Binder design against a Methanoplanus ferredoxin-domain protein

The target is a 4Fe-4S ferredoxin iron-sulfur binding domain-containing protein from Methanoplanus.

Target sequence: MNKFNNTHNQIFMSKKDIRTEKYAIIDVNRCVLCGSCQEKCPEHAIVYDPEKDCFVVLRGHCIGCGICLKCCPYSIPELKVIL

Starting minibinder: GPEGFAVVYEPERGLFALELPARLRKSEARRLRERMRRALERQLRRRLGRRFRIRSSRVLLGRDEVVLLHEIGSRDRRVLAVTREFAREFLAQQ

Folding the sequences together gives this model.
Amino acid sequence: MNKFNNTHNQIFMSKKDIRTEKYAIIDVNRCVLCGSCQEKCPEHAIVYDPEKDCFVVLRGHCIGCGICLKCCPYSIPELKVIL
Amino acid sequence: GPEGFAVVYEPERGLFALELPARLRKSEARRLRERMRRALERQLRRRLGRRFRIRSSRVLLGRDEVVLLHEIGSRDRRVLAVTREFAREFLAQQ
């Protein structure tokens, strides 16, 4: 049985064509992997890499809202400006 | 919410990403990544008539999604079209 809820002939386009002026970055050396940033990200831009044991920010999803910075108990995420 | 999947392609880096609304264990995601990698290489060769090397592949785990990243290393616009068609067909067989 197909595990994925795949509606026929649908391709969900990502937000890759939307430019933002800021995006979050996470210092992998300081992060303690608590997961609050992933949980609270409204754009689902923060994913976990099990091979590198770190969180990664998907720039195509991130809108630079800063919620991850505010919700991190250690204030580890930072906003980096593009351009 | 959205139902299905999304394809993201960063041509400047040659990255193809398939984003699935799913919760998978690490072992399940790794197996899916490997099946997808092999199938994608076959599809690119079949559709474009030449071999494309996938230089790296990664699985990334979101809260309610899985992201499968493959580095193809090509800016050929035909690659994007093939990967979008491939994603639909591949997921229908899983």
């Amino acid at each position: 049985m197909n595990k994925f809820n795949n509606t026929h002939n649908q391709i969900f386009m990502s937000k890759k064509d939307i430019r933002t002026e800021k995006y979050a970055i996470i210092d992998v050396n300081r992060c303690v992997l608590c997961g609050s940033c992933q949980e609270k990200c409204p754009e689902h831009a923060i994913v976990y890499d099990p091979e590198k044991d770190c969180f990664v920010v998907l720039r195509g999803h991130c809108i630079g809202c800063g919620i991850c910075l505010k919700c991190c108990p250690y204030s580890i995420p930072e906003l980096k400006v593009i351009l | 919410g959205p139902e299905g999947f999304a394809v993201v392609y960063e041509p400047e880096r040659g990255l193809f990403a398939l984003e699935l609304p799913a919760r998978l264990r690490k072992s399940e995601a790794r197996r899916l990544r490997e099946r997808m990698r092999r199938a994608l290489e076959r599809q690119l060769r079949r559709r474009l008539g030449r071999r494309f090397r996938i230089r790296s592949s990664r699985v990334l785990l979101g809260r309610d999604e899985v992201v499968l990243l493959h580095e193809i290393g090509s800016r050929d616009r035909r690659v994007l079209a093939v990967t979008r068609e491939f994603a639909r067909e591949f997921l229908a067989q899983q």

All structures and outcomes here come from computer prediction, not from laboratory measurement.

The first variant, R33->K/L61->Y/R63->K, underperforms the starting design in silico. Originally, binder R33 forms a salt bridge with target E51, and binder R63 hydrogen-bonds to target H44 and the E39 backbone. Binder L61 lies against target P50 while its backbone bonds to target Q38 and Y48. Lysine keeps arginine's charge with fewer hydrogen-bond donors, which may matter, but the variant cannot be placed reliably on the target. The starting design remains the baseline.

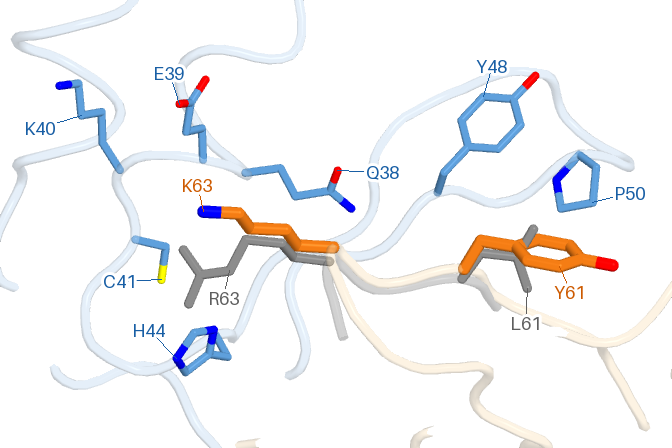
L61->Y and R63->K near target Q38, E39, H44, Y48 and P50, with old side chains gray, new ones orange and target residues blue. The close-ups each come from a single predicted structure, whose polar contacts are dashed; the description keeps to bonds found in a majority of the models.

E3->A/P11->E/L61->E is predicted to impair binding severely. In the baseline, binder E3 only grazes the target and P11 has no lasting contact. Putting a charge at binder position 61, beside the nonpolar ring of target P50, is a plausible cost, though no trustworthy model of the complex emerges to support this.

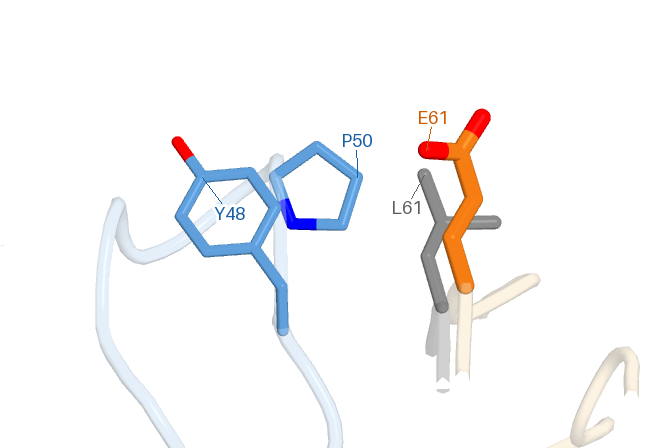
L61->E beside target Y48 and P50.

V7->M/L20->D/A92->M is computed to be strongly unfavorable, with no dependable binding mode. Of the three original binder residues, only V7 reaches the target, and lightly, so contacts explain little. An aspartate in place of a strand leucine may destabilize the binder itself.

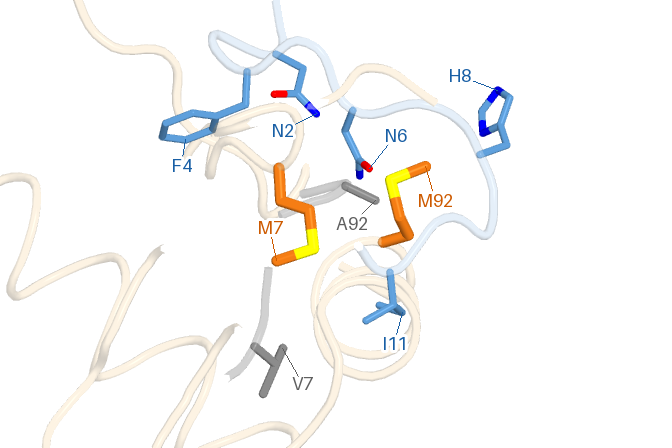
V7->M and A92->M, with the variant overlaid on the earlier pose, and target N2, F4, N6, H8 and I11.

A6->I/L61->A underperforms by a wide margin in silico, and its placement is again uncertain. Binder A6 rests against target F12, where a branched isoleucine may be crowded. Alanine at binder position 61 also gives up most of the surface that meets target P50. Either substitution could be responsible.

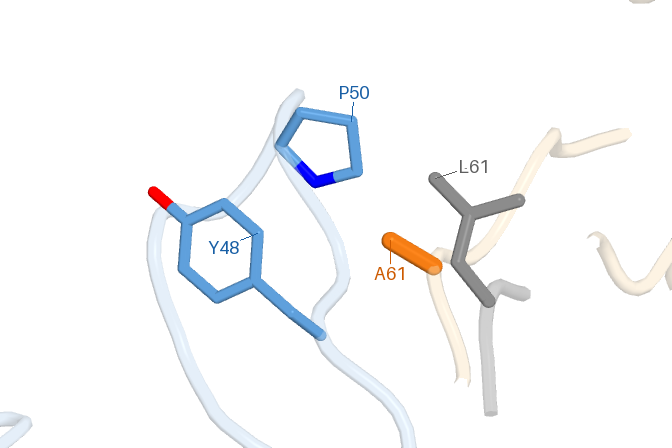
L61->A beside target Y48 and P50.

K26->I/R58->N/G62->Y is predicted to be very harmful. Binder K26 lies against target P50, and binder R58 pairs with target D49, a salt bridge that neutral asparagine cannot make. Tyrosine adds a large ring where binder G62 skims target Q38, I46 and V47. Without a reliable complex, lost charge and crowding are only candidate explanations.

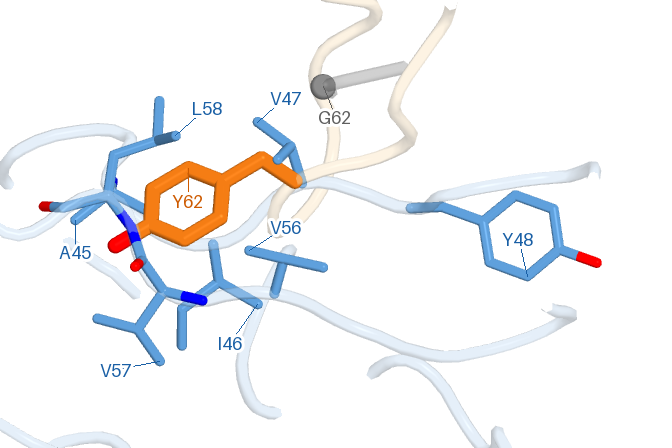
G62->Y, with the variant overlaid on the earlier pose, near target I46, V47, Y48 and L58.

Y9->I is predicted to be harmless but no improvement. Binder Y9 only brushes target K16, and isoleucine makes no consistent contact. The binder shifts, bringing its K26 against target Y48. The tyrosine appears to contribute little, and the starting design is still the baseline.

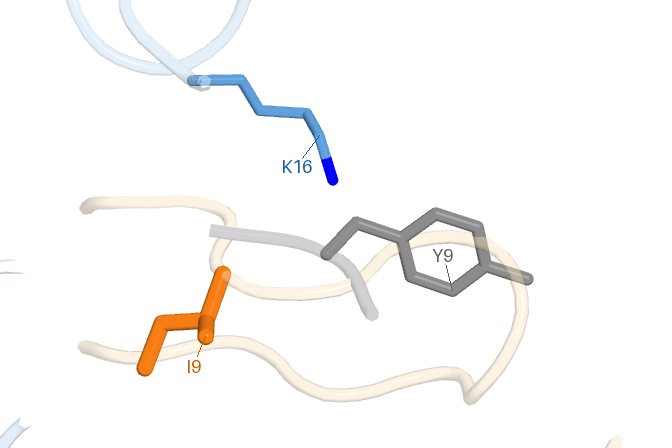
Y9->I near target K16.

E65->F/H70->N is predicted to improve binding. Binder E65 hardly meets target H44 and V47, whereas phenylalanine settles against both, and against target L58 and H61. An aromatic ring plausibly suits these aliphatic side chains and histidine rings better than a carboxylate does. Binder position 70 is off the interface, so F65 is the likelier contributor, although it is not tested alone. The binder moves, and its R63 loses the bond to target H44. This variant becomes the baseline.

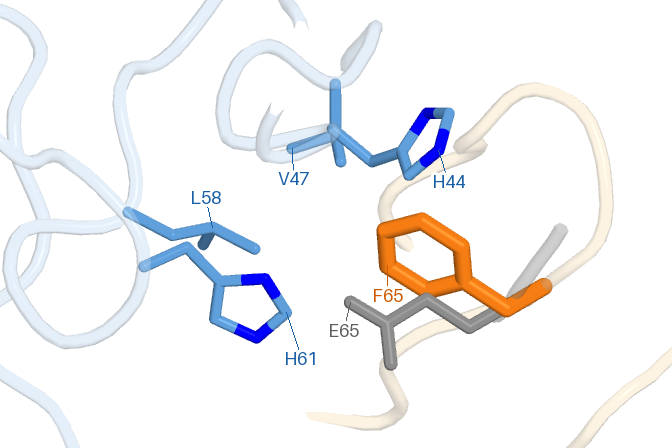
E65->F with target H44, V47, L58 and H61, the old binder overlaid on the new pose.

R84->Q outperforms that baseline in silico. Binder R84 has no persistent contact by this stage, and glutamine merely grazes target H8. As the pose adjusts, binder V8 leaves target S14 and binder R63 loses its bond to the target E39 backbone. These contacts do not explain the gain, but Q84 is carried forward.

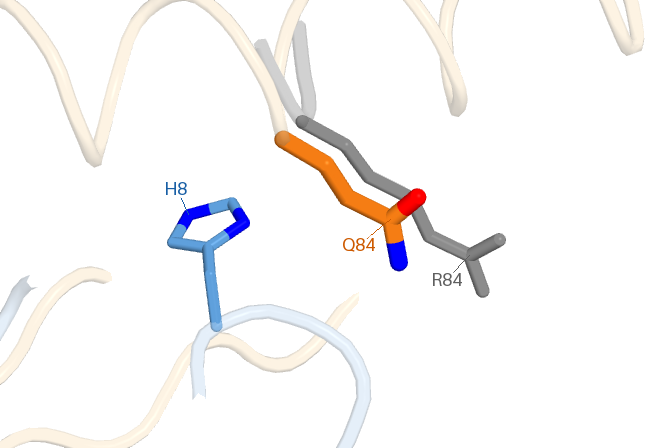
R84->Q near target H8, the old binder overlaid on the new pose.

E19->R is computed to be unfavorable. Binder E19 only just reaches target H61, while arginine hydrogen-bonds to it and also lies against target M13. The shifted binder gains nonpolar contacts through its V67 and L69 as well. Added contacts thus need not mean a better design. One possible reason is that a positive charge is unwelcome near the target loop carrying R59 and H61.

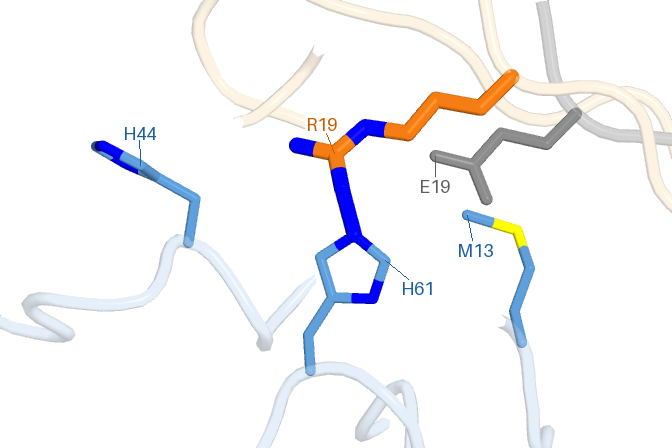
E19->R with target M13, H44 and H61.

F5->V/R58->K underperforms in silico. Binder position 5 has no regular contact before or after. At binder position 58, lysine preserves the salt bridge with target D49, but in the altered pose it sits near target K52. Repulsion may contribute, although an indirect effect of losing F5 cannot be excluded.

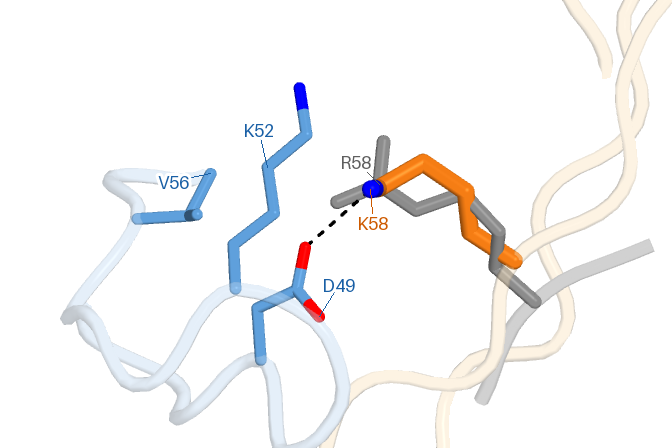
R58->K with target D49, K52 and V56.

G1->S/K26->R/L61->E is predicted to impair binding. The binder's first residue is marginal either way, and its R26 loses the contact K26 makes with target P50. Binder E61 retains both backbone hydrogen bonds and still meets target P50, but no longer leans on target Y48. Binder R63 also leaves target Q38, while binder R58 gains a salt bridge with target E51. Backbone pairing can therefore survive at position 61, while leucine probably offers the better nonpolar fit.

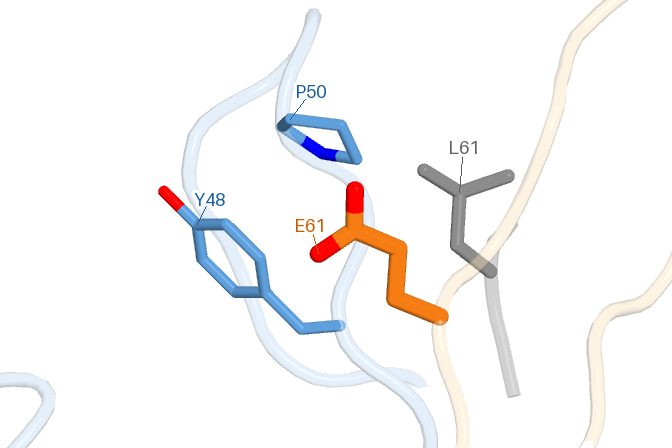
L61->E beside target Y48 and P50.

A22->L/L24->V/K26->R is predicted to be helpful and becomes the baseline. Binder positions 22 and 24 stay off the interface, while R26 now lies against target Y48 rather than P50, a pairing that suits arginine's flat, charged end. The pose shifts so that binder V8 regains target S14, and binder E10 meets target F12 and bonds to the M13 backbone. Since K26->R also appears in the preceding variant, it guarantees no gain, and the credit cannot be divided.

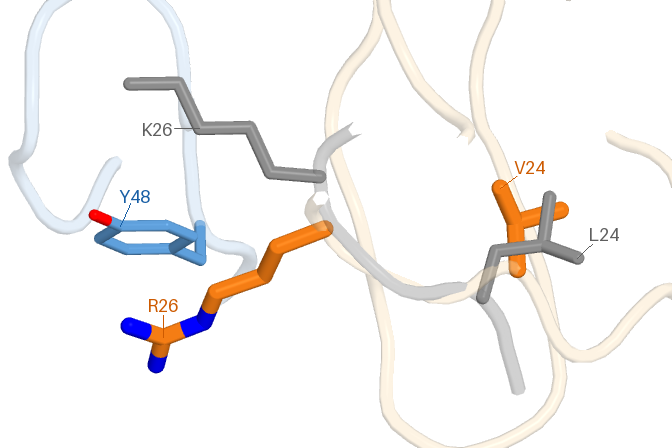
K26->R and L24->V with target Y48, the old binder overlaid on the new pose.

A17->E/E19->R/L60->Q underperforms badly in silico. Glutamate at binder position 17 loses alanine's contact with target M13, and binder R19 bonds to target H61 as E19 did. Binder Q60 still meets target V47 and D49 and adds a hydrogen bond to D49. However, the binder moves, and the newly gained contacts of its V8 and E10 disappear. Polar groups may be poor replacements beside the target's methionine and valine, and E19->R is already predicted to be harmful alone.

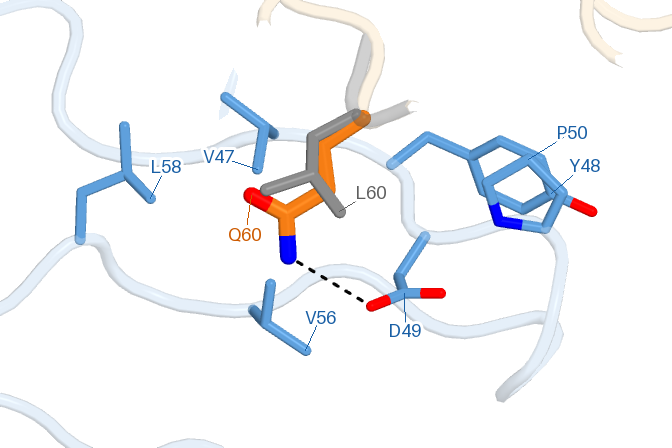
L60->Q with target V47, D49, V56 and L58, the old binder overlaid on the new pose.

R13->D/L60->K/F65->Y is computed to be unfavorable and adopts a different pose. Binder position 13 loses a faint contact with target F12. Binder K60 adds a salt bridge with target D49, and binder Y65 bonds to the target H44 backbone but loses phenylalanine's contact with target L58. Both variants that make binder position 60 polar fare worse despite a new bond, suggesting that covering target V47 with a nonpolar group matters more.

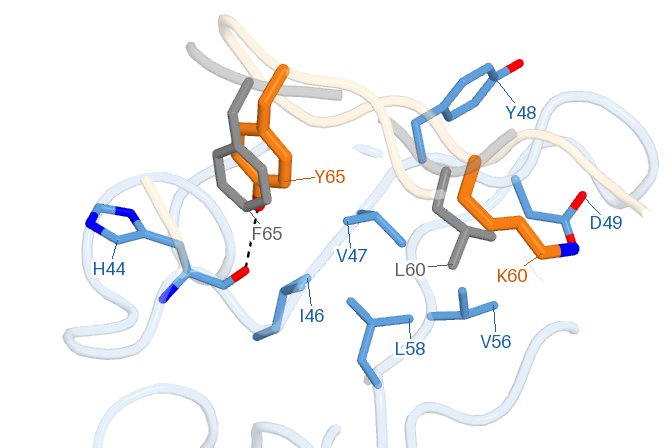
L60->K and F65->Y with target H44, V47, D49 and L58.

R35->E is computed to be neutral and is not kept. Neither side chain at this binder helix position engages the target. Elsewhere, binder R58 picks up contacts with target F4 and binder E10 loses its bond to target M13, with no clear net effect.

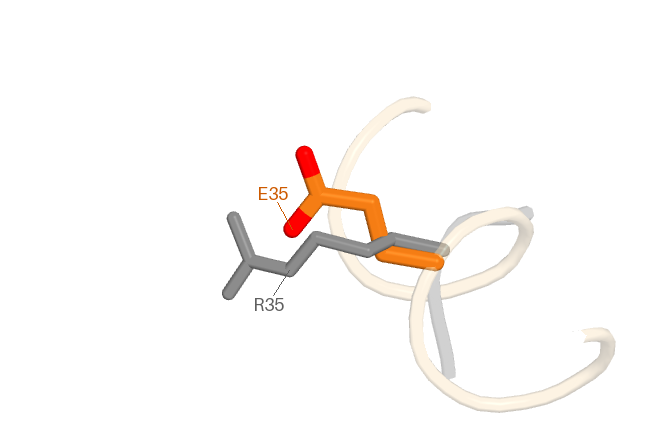
R35->E, with no target residue close enough to be drawn.

R33->Y/R63->W is predicted to impair binding greatly. Binder Y33 loses arginine's salt bridge with target E51. Binder W63 keeps the contact with target Q38 and adds E39, but offers that glutamate no countercharge. Binder R26 gains a salt bridge with target D53, while binder V8 and E10 lose contacts with target M13 and F12. Removing two positive charges near acidic residues is a reasonable explanation, though neither substitution is isolated.

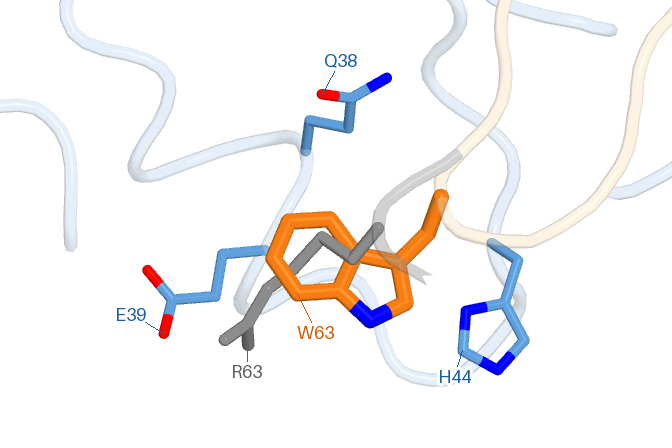
R63->W with target Q38, E39 and H44.

R35->E/M36->A/Q43->E outperforms the baseline in silico and is kept. All three positions lie in the binder's first helix without steady target contact, yet the pose changes. Because R35->E alone is neutral, the gain presumably requires at least one of the others. Altered helix packing or overall charge could be involved, but direct contacts at these positions give no explanation.

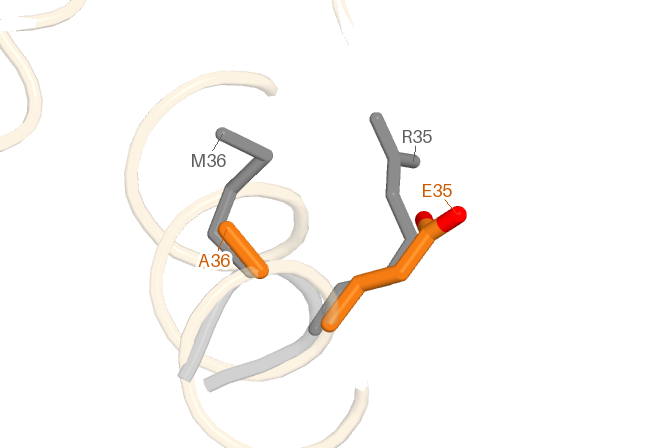
R35->E and M36->A, the old binder overlaid on the new pose, with no target residue close enough to be drawn.

This last variant is the best overall, with a confidently modelled interface and much better predicted binding than the start. It carries A22->L/L24->V/K26->R/R35->E/M36->A/Q43->E/E65->F/H70->N/R84->Q.

Final minibinder: GPEGFAVVYEPERGLFALELPLRVRRSEARRLREEARRALERELRRRLGRRFRIRSSRVLLGRDFVVLLNEIGSRDRRVLAVTQEFAREFLAQQ

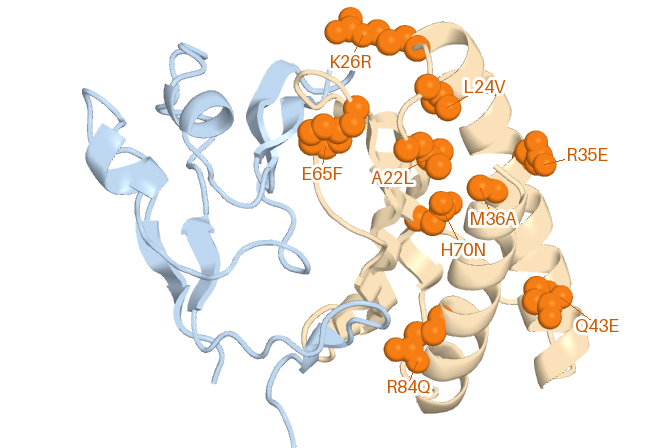
The whole final complex, with the target pale blue, the binder pale orange and side chains that differ from the start as orange spheres.

The predictions favor a binder that pairs backbone to backbone with this target in two places: binder L61 with target Y48 and, in the final pose, binder V7 with target F12. They favor nonpolar side chains around the first pairing, with binder L60 on target V47, L61 on target Y48 and P50, F65 on target H44 and V47, and V67 on target L58.

Complementary charges flank this patch. Binder R58 bridges target D49 and E51, and binder R63 lies along target Q38 and E39. Binder E10 and E12 pair with target R59, while binder E19 bonds to target H61 and the backbone of R59 and G60.

The predictions disfavor arginine at binder position 19. Less certainly, since the substitutions come in groups, they disfavor polar side chains at binder position 60, replacing binder L61, and removing the arginines at binder positions 58 and 63. An extra hydrogen bond or salt bridge does not ensure a predicted gain, and positions away from the interface are worth varying because they can change how the binder sits.